# Design review: a minibinder for hemerythrin

The target was hemerythrin from Intrasporangium, possibly a single domain of the protein.

Target sequence: MDDSTLTALMEREHHEVDEAIADFVQGLREGDVRHADLGRATSLLQRHIYIEEAFIFPPLRAKGMLAPILVMEREHGQIWRTLDAVNLEVGSGTAADSVPDRCQQLLHELQVHNDKEEPIIYPQADALLTDSDKDAVRDFIDSGTMPDGWVCAQAANG

Starting binder sequence: MTPKERRDAELARSITQLMIDSIQVVVDNGLAGGSVVPALKHIQKLLKKLLQVIKDALEADDNQ

Structure prediction before any mutation:
């Protein structure tokens, strides 16, 4: 049983997402569109957002954390749309012109988001969520599968 | 800057940015079906946390 804090678990996921994006970007610098790296980055990032919106944010909102959670959800929408743009541009065969700039935009959006989330949201989740809520997050990280076709709450609001 | 001073400054920056963004969300869209009172209370909690970061930094400086 993994008894790590939600802060530690979710920061590890941020690191894995960052590494997957960095690997894809490195391929671009070498003239190589590494579809597998982009697929991994996409899966890691979307699943990470799902964990937050399905398991972490609802109980925080119920405890009165309304405006900060709306901020996080707005930023998830921005991140989701930027990631979709990367995947669309790579898939269209016009990737070389715009994809590096889109990836830098994505990394910047993640940095701005994570710099608020890591020191504030995750410690609040550790402090405020019940043991049952935290166990649900841990169980999903260990063996859960996000629903097919799930899209984050604010993806359409761009 | 010591490692602790850097961590304190980064935390203060994060708290300040989240407060700015939270106020902007309230200004732009209101809260989805909720009253503004809980949002204001949480902003006050963030302000108290920021004040504590500042007090800790000042206490460390006074001890130099």
């Amino acid at each position: 049983m993994d008894d790590s804090t939600l802060t530690a678990l979710m920061e590890r996921e941020h690191h894995e997402v960052d590494e997957a994006i960095a690997d894809f970007v490195q391929g671009l610098r070498e003239g190589d569109v590494r579809h597998a790296d982009l697929g991994r980055a996409t899966s890691l990032l979307q699943r990470h957002i799902y964990i937050e919106e399905a398991f972490i944010f609802p109980p925080l909102r119920a405890k009165g954390m309304l405006a900060p959670i709306l901020v996080m959800e707005r930023e998830h929408g921005q991140i989701w749309r930027t990631l979709d743009a990367v995947n669309l541009e790579v898939g269209s065969g016009t990737a070389a012109d715009s994809v590096p700039d889109r990836c830098q935009q994505l990394l910047h959006e993640l940095q701005v988001h994570n710099d608020k989330e890591e020191p504030i949201i995750y410690p609040q989740a550790d402090a405020l969520l019940t043991d049952s809520d935290k166990d649900a997050v841990r169980d999903f990280i260990d063996s859960g599968t996000m629903p097919d076709g799930w899209v984050c709450a604010q993806a359409a609001n761009g | 800057m010591t490692p602790k001073e850097r961590r304190d400054a980064e935390l203060a920056r994060s708290i300040t940015q989240l407060m700015i963004d939270s106020i902007q969300v309230v200004v732009d869209n209101g809260l989805a079906g909720g009253s503004v009172v809980p949002a204001l209370k949480h902003i006050q909690k963030l302000l108290k946390k920021l004040l504590q970061v500042i007090k800790d930094a000042l206490e460390a400086d006074d001890n130099q």

All structures and outcomes here were computed, and none came from a binding measurement.

## Trial 1: L11F+I15L

For L11F+I15L, the predicted verdict was an improved binder. On the binder's first helix, Leu11 had only grazed target Pro119, whereas the larger Phe11 rested against it. Leu15 kept the contact that isoleucine had made with target Ile120. An aromatic ring against proline offered a plausible explanation, although neither mutation was tested alone. The variant became the working design.

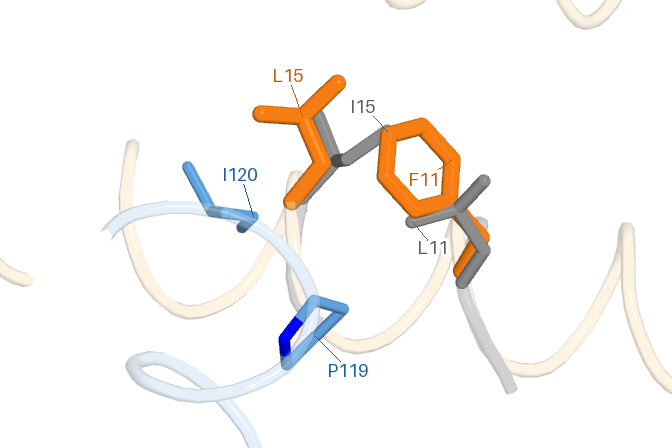
L11F+I15L near target Pro119 and Ile120, with old side chains in gray, new ones in orange and target residues in blue. Only one of the repeated predictions is pictured each time, with dashes for its possible hydrogen bonds; only those that persist from model to model count as bonds in the text.

## Trial 2: L18F

The L18F variant showed far poorer predicted binding. Binder Leu18, on the first helix, had nestled among target Pro68, Val71, Lys116 and Ile120. Phenylalanine kept these partners and added Met72 and Ile121, but binder Gln17 lost contact with target Lys116. The ring may have been too bulky to let the helix seat properly, despite touching more of the target. Leu18 was retained.

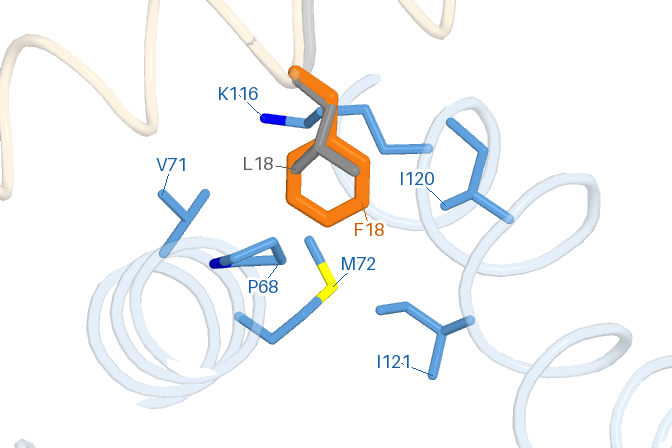
L18F among target Pro68, Val71, Met72, Lys116, Ile120 and Ile121.

## Trial 3: D28N+A39E

The D28N+A39E variant was expected to bind less tightly than the working design. Neutralizing Asp28 on the binder's first helix removed its salt bridge to target Arg74, and binder Val25 also parted from target Val71. On the second helix, Glu39 met target Leu66 and Ala67 more fully than alanine had, placing a charge beside nonpolar side chains. Either mutation could have been costly, and both were dropped.

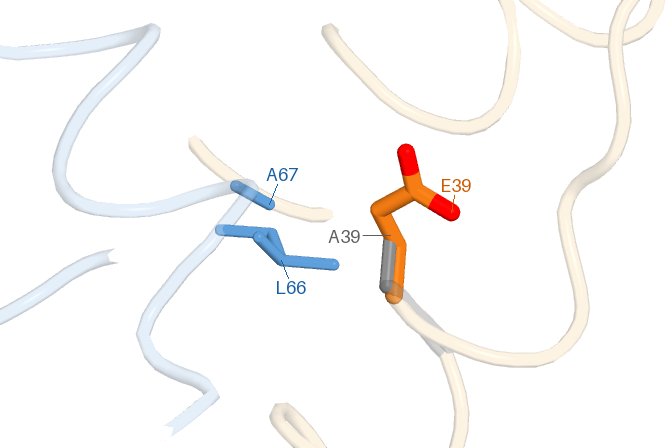
A39E beside target Leu66 and Ala67.

## Trial 4: S22G

The S22G variant was modelled as about as good a binder as the working design. Ser22, on the binder's first helix, had leaned on target Ala67, while glycine only skimmed Ala67 and Val71. A new contact between binder Leu46 and target Pro68 may have offset the missing side chain. The working design kept serine.

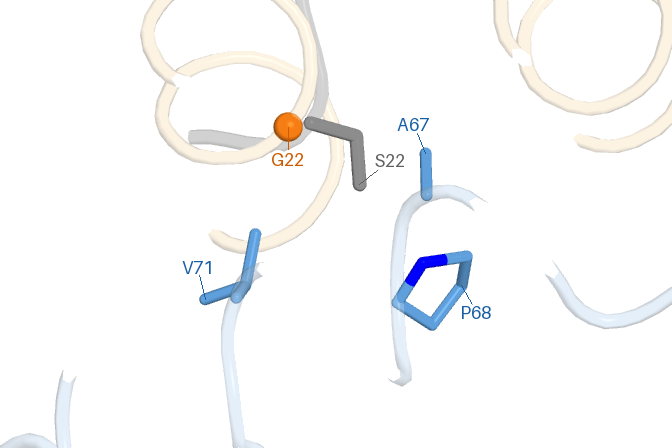
S22G near target Ala67, Pro68 and Val71.

## Trial 5: D21R+K49A

The binder bearing D21R+K49A was predicted to engage the target less tightly than the working design. Its first-helix Asp21 had formed a salt bridge with target Lys116 while lying near the like-charged Glu75. Arginine reversed this arrangement, pairing with Glu75 but approaching Lys116, so an unfavorable neighbor remained. Both side chains touched target Val71.

On the second helix, Ala49 gave up lysine's faint contact with target Gln124, while elsewhere binder Val25 gained target Ala67. The effects of the mutations could not be separated, and neither was kept.

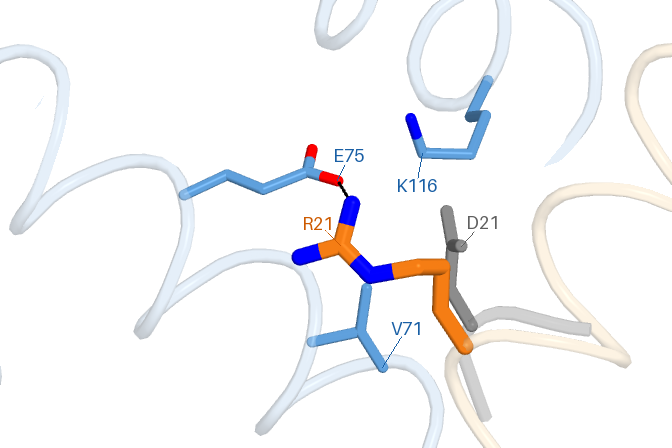
D21R with target Val71, Glu75 and Lys116.

## Trial 6: V25Y+N29W

For V25Y+N29W, the computed verdict was a severely impaired binder. Val25, on the binder's first helix, had sat against target Leu70 and Val71; tyrosine kept Leu70 but exchanged Val71 for Arg74. A turn further along, Trp29 found no steady partner where asparagine had brushed target Leu70. The large rings probably fitted this surface poorly, and both were discarded.

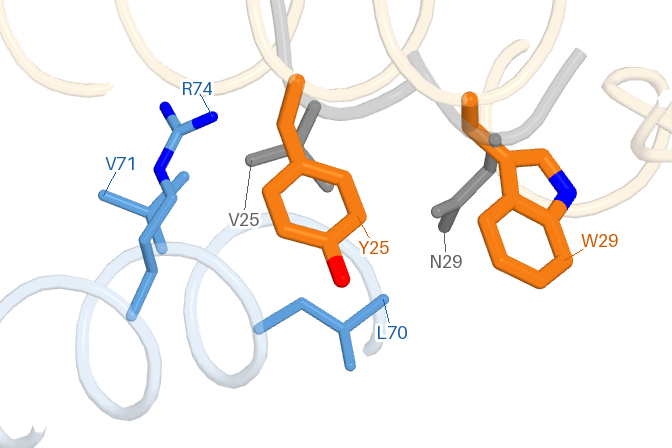
V25Y+N29W near target Leu70, Val71 and Arg74.

## Trial 7: I43Q

The I43Q variant showed far better predicted binding. Ile43, on the binder's second helix, had contacted target Ala67, whereas glutamine made no lasting contact with the target. The contacts did not explain the gain, though a polar residue here might have changed how the helices settled onto the target. I43Q joined the working design.

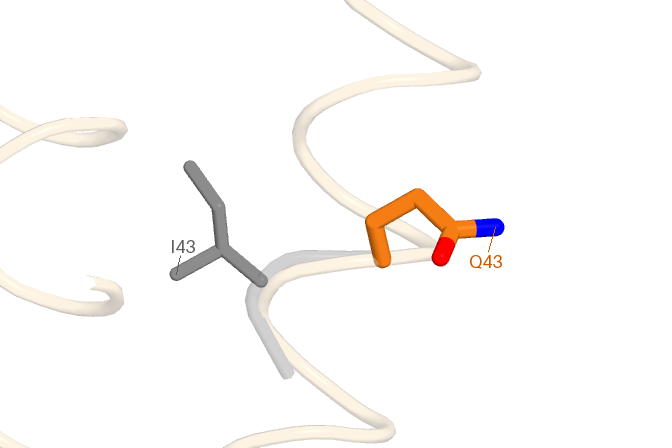
I43Q with the old binder overlaid on the new pose and no target residue near enough to be drawn.

## Trial 8: D21E+V25P

The D21E+V25P variant was expected to bind far less tightly than the working design. Binder Glu21 preserved aspartate's relationships with target Val71, Glu75 and Lys116 and added packing against Lys116. Pro25, however, lost valine's hold on target Ala67, Leu70, Val71 and Arg74. Proline lacks the backbone amide hydrogen that helps hold a helix together, making it the likelier cause, although it was not tested alone. Both mutations were rejected.

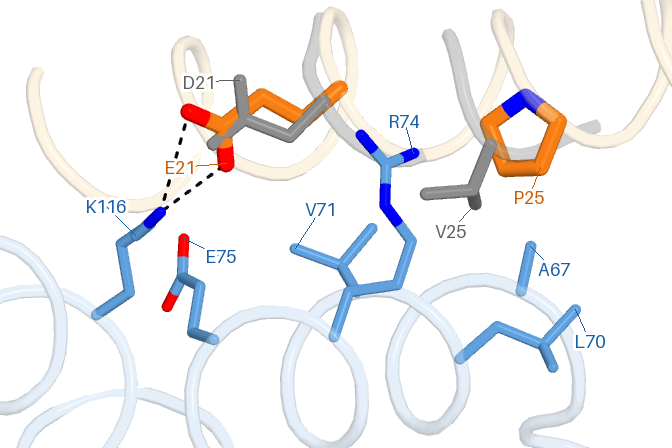
D21E+V25P with target Ala67, Leu70, Val71, Arg74, Glu75 and Lys116.

## Trial 9: F11M+S14A

The F11M+S14A variant was, by prediction, about as good a binder as the working design. Binder Met11 lay against target Pro119, as phenylalanine had. Nearby on the first helix, Ala14 traded serine's hydrogen bond to the backbone of target Asp115 for light contact with Asp115, Lys116, Pro119 and Ile120. That bond appeared dispensable, unless the other changes compensated for it. Phe11 and Ser14 stayed.

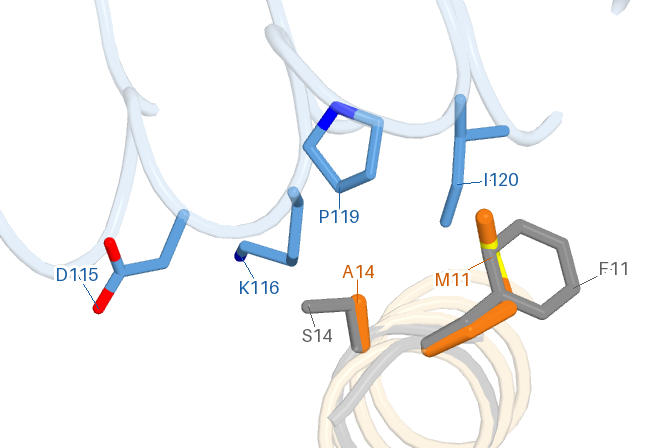
F11M+S14A near target Asp115, Lys116, Pro119 and Ile120.

## Trial 10: M19Q+N29D

The binder bearing M19Q+N29D was predicted to engage the target more tightly than the working design. Its first-helix Met19 had lacked a steady partner, but Gln19 hydrogen-bonded to the backbone of target Gly64 and rested on Pro68. Asp29 turned asparagine's marginal contact with target Arg74 into a salt bridge, and binder Leu31 gained contact with target Val71. Either new polar interaction could have helped, and both mutations were carried forward.

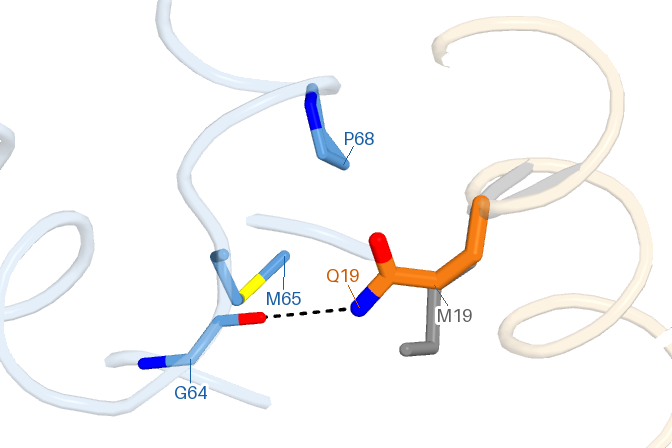
M19Q near target Gly64, Met65 and Pro68, with the old binder overlaid on the new pose.

## Trial 11: L18W+V25I

For L18W+V25I, the predicted verdict was a greatly impaired binder. Its Ile25 touched target Val71 just as valine had. Trp18 added target Met65 and Met72 to leucine's partners, Pro68, Lys116, Ile120 and Ile121. Meanwhile, binder Ser14 and Leu15 lost target Ile120, and binder Gln19 lost its hydrogen bond to target Gly64. As with L18F, extra bulk at position 18 seemed to disturb its neighbors. Neither mutation was adopted.

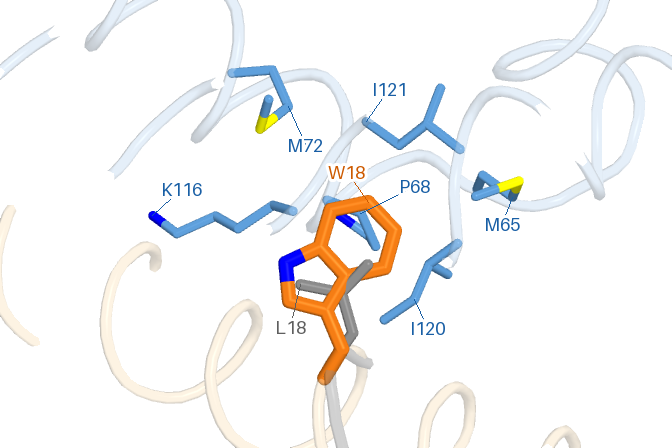
L18W among target Met65, Pro68, Met72, Lys116, Ile120 and Ile121.

## Trial 12: F11L+L18K

The F11L+L18K variant showed far poorer predicted binding and could not be placed reliably on the target, so its contacts were unknown. In the working design, Phe11 by now lay against target Ile120, Pro123 and Gln124, and Leu18 occupied a largely nonpolar site bordered by target Lys116. Burying a lysine there was the more probable problem, since the starting binder had accommodated Leu11. The working design was unchanged.

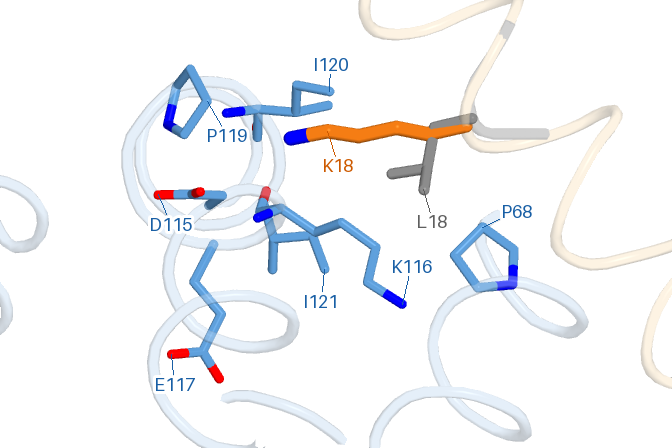
L18K overlaid on the earlier design's pose, near target residues including Pro68, Lys116, Ile120 and Ile121.

## Trial 13: A32I

Taken alone, A32I was expected to leave binding about as tight as in the working design. In the binder's loop, Ala32 had scarcely reached target Leu70, and isoleucine made fuller contact. This added nonpolar packing brought no evident benefit, and alanine remained.

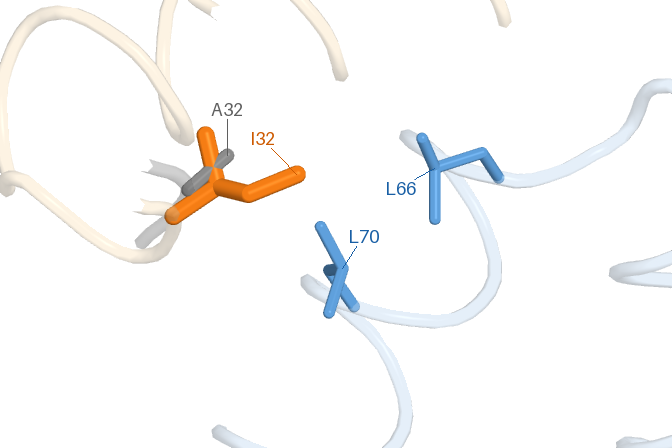
A32I beside target Leu66 and Leu70.

## Trial 14: S14M+L18D

The S14M+L18D variant was modelled as a far worse binder than the working design. Binder Asp18 retained target Ile120 but lost Pro68, Lys116 and Ile121. Met14 only brushed target Pro119 and Ile120, where serine had sat against Ile120. Binder Phe11 and Leu15 also lost that isoleucine, and the Gln19 hydrogen bond disappeared. A short, charged side chain in leucine's nonpolar site was the likely cause, though Met14 may have contributed. Both were dropped.

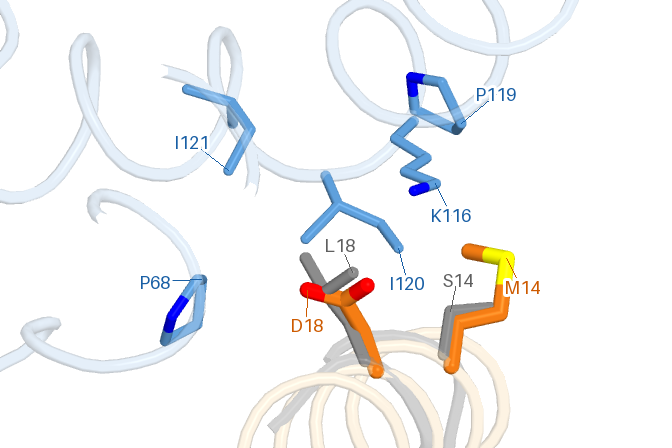
S14M+L18D with target Pro68, Lys116, Pro119, Ile120 and Ile121.

## Trial 15: L15S+L31F

The binder bearing L15S+L31F was predicted to engage the target far less tightly than the working design. Its Leu15 had covered target Ile120 and Gln124, whereas serine offered only a hydrogen bond to Gln124. In the loop, Phe31 contacted target Leu70 instead of leucine's partners, Val71 and Arg74. Binder Gln19 again lost its bond to target Gly64. The new contacts apparently could not replace the old, and both leucines stayed.

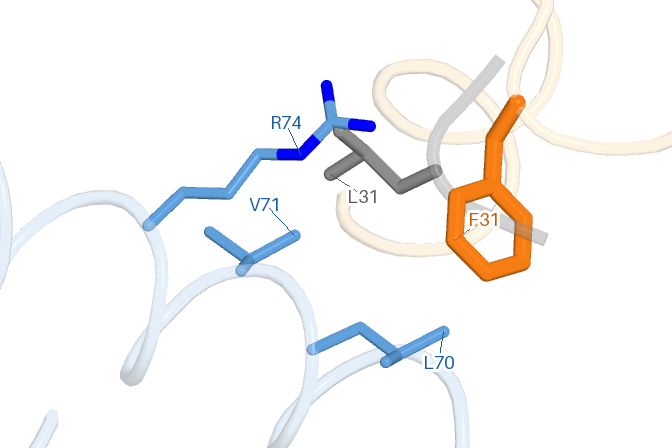
L31F near target Leu70, Val71 and Arg74.

## Trial 16: F11I+L15D

For F11I+L15D, the computed verdict was a much weaker binder. Its Ile11 kept only a trace of contact with target Gln124, giving up phenylalanine's spread over Ile120, Pro123 and Gln124. Asp15 merely grazed target Met65, Ile120 and Gln124, and the binder's Gln19 hydrogen bond was lost. As in the previous trial, a polar residue at position 15 accompanied a large decline, suggesting that this patch needed nonpolar cover. Neither mutation was kept.

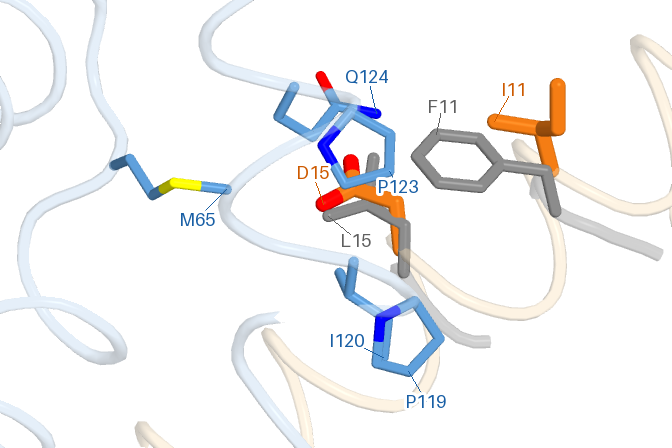
F11I+L15D with target Met65, Pro119, Ile120, Pro123 and Gln124.

## Trial 17: S22I+D29N

The S22I+D29N variant was expected to bind less tightly than the working design. Binder Ile22 kept serine's contacts with target Ala67 and Pro68, but Asn29 lost the salt bridge to target Arg74. The pose also shifted: binder Phe11 left target Ile120, Pro123 and Gln124 for Pro119, while binder Ser14 regained the backbone of target Asp115 and binder Gln17 regained target Lys116. The decline was consistent with a useful charge at position 29, although bulk at 22 could also have mattered. The pair was set aside.

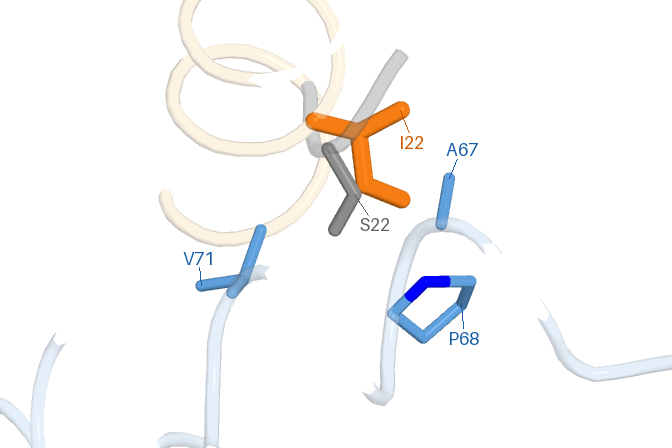
S22I near target Ala67, Pro68 and Val71.

## Trial 18: Q19R

The Q19R variant was predicted to be a worse binder than the working design. Binder Arg19 made no stable target contact, forfeiting glutamine's hydrogen bond to Gly64 and its packing against Pro68. Binder Leu18 also lost target Ile121, and binder Leu31 lost target Val71. The shorter, neutral amide seemed better matched to this target loop, and Gln19 was retained.

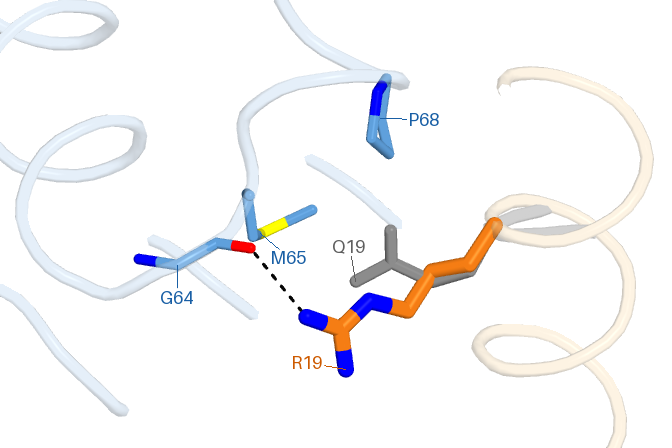
Q19R near target Gly64, Met65 and Pro68.

## The final design

The best design overall came from trial 10 and carried L11F+I15L+M19Q+N29D+I43Q. It was predicted to bind far better than the starting binder, with a confidently modelled interface.

Final binder sequence: MTPKERRDAEFARSLTQLQIDSIQVVVDDGLAGGSVVPALKHQQKLLKKLLQVIKDALEADDNQ

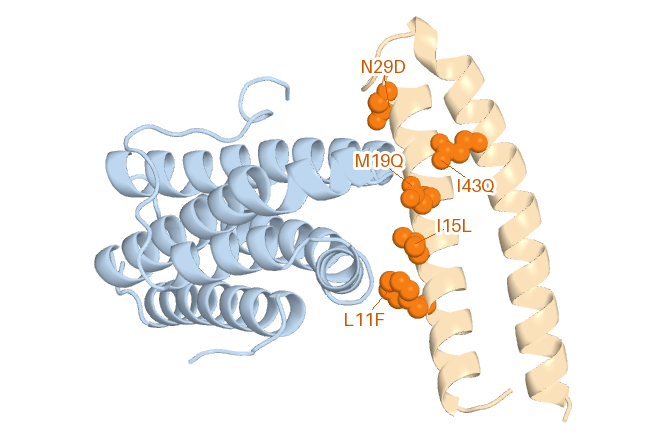
The whole final complex, with the target in pale blue, the binder in pale orange and side chains that differ from the start as orange spheres.

## What this target wants from a binder

The predictions favored a helix with a closely fitted, mostly nonpolar face. At its center, binder Leu18 met target Pro68, Lys116, Ile120 and Ile121. Every variant with an aromatic or charged residue there fared far worse, although only phenylalanine was tested alone. Nonpolar side chains were also favored at binder positions 11 and 15, covering the target patch around Ile120, Pro123 and Gln124. Phenylalanine and leucine filled those roles, and methionine appeared tolerable at 11.

Further along, binder Val25, Val26 and Leu31 supplied aliphatic cover for target Ala67, Leu70, Val71 and Arg74. Small residues sufficed at binder positions 14 and 22. The favored polar contacts were a glutamine at 19, reaching the backbone of target Gly64, and an acidic residue at 29, pairing with target Arg74. Glutamine was strongly preferred to isoleucine at binder position 43, for reasons the contacts did not reveal.

The predictions argued against extra bulk or charge at binder position 18 and against arginine at 19. Less certainly, because the mutations came in pairs, they also disfavored polar residues at 15, proline or tyrosine at 25, phenylalanine at 31, charge reversal at 21, and removal of an acidic residue paired with target Arg74.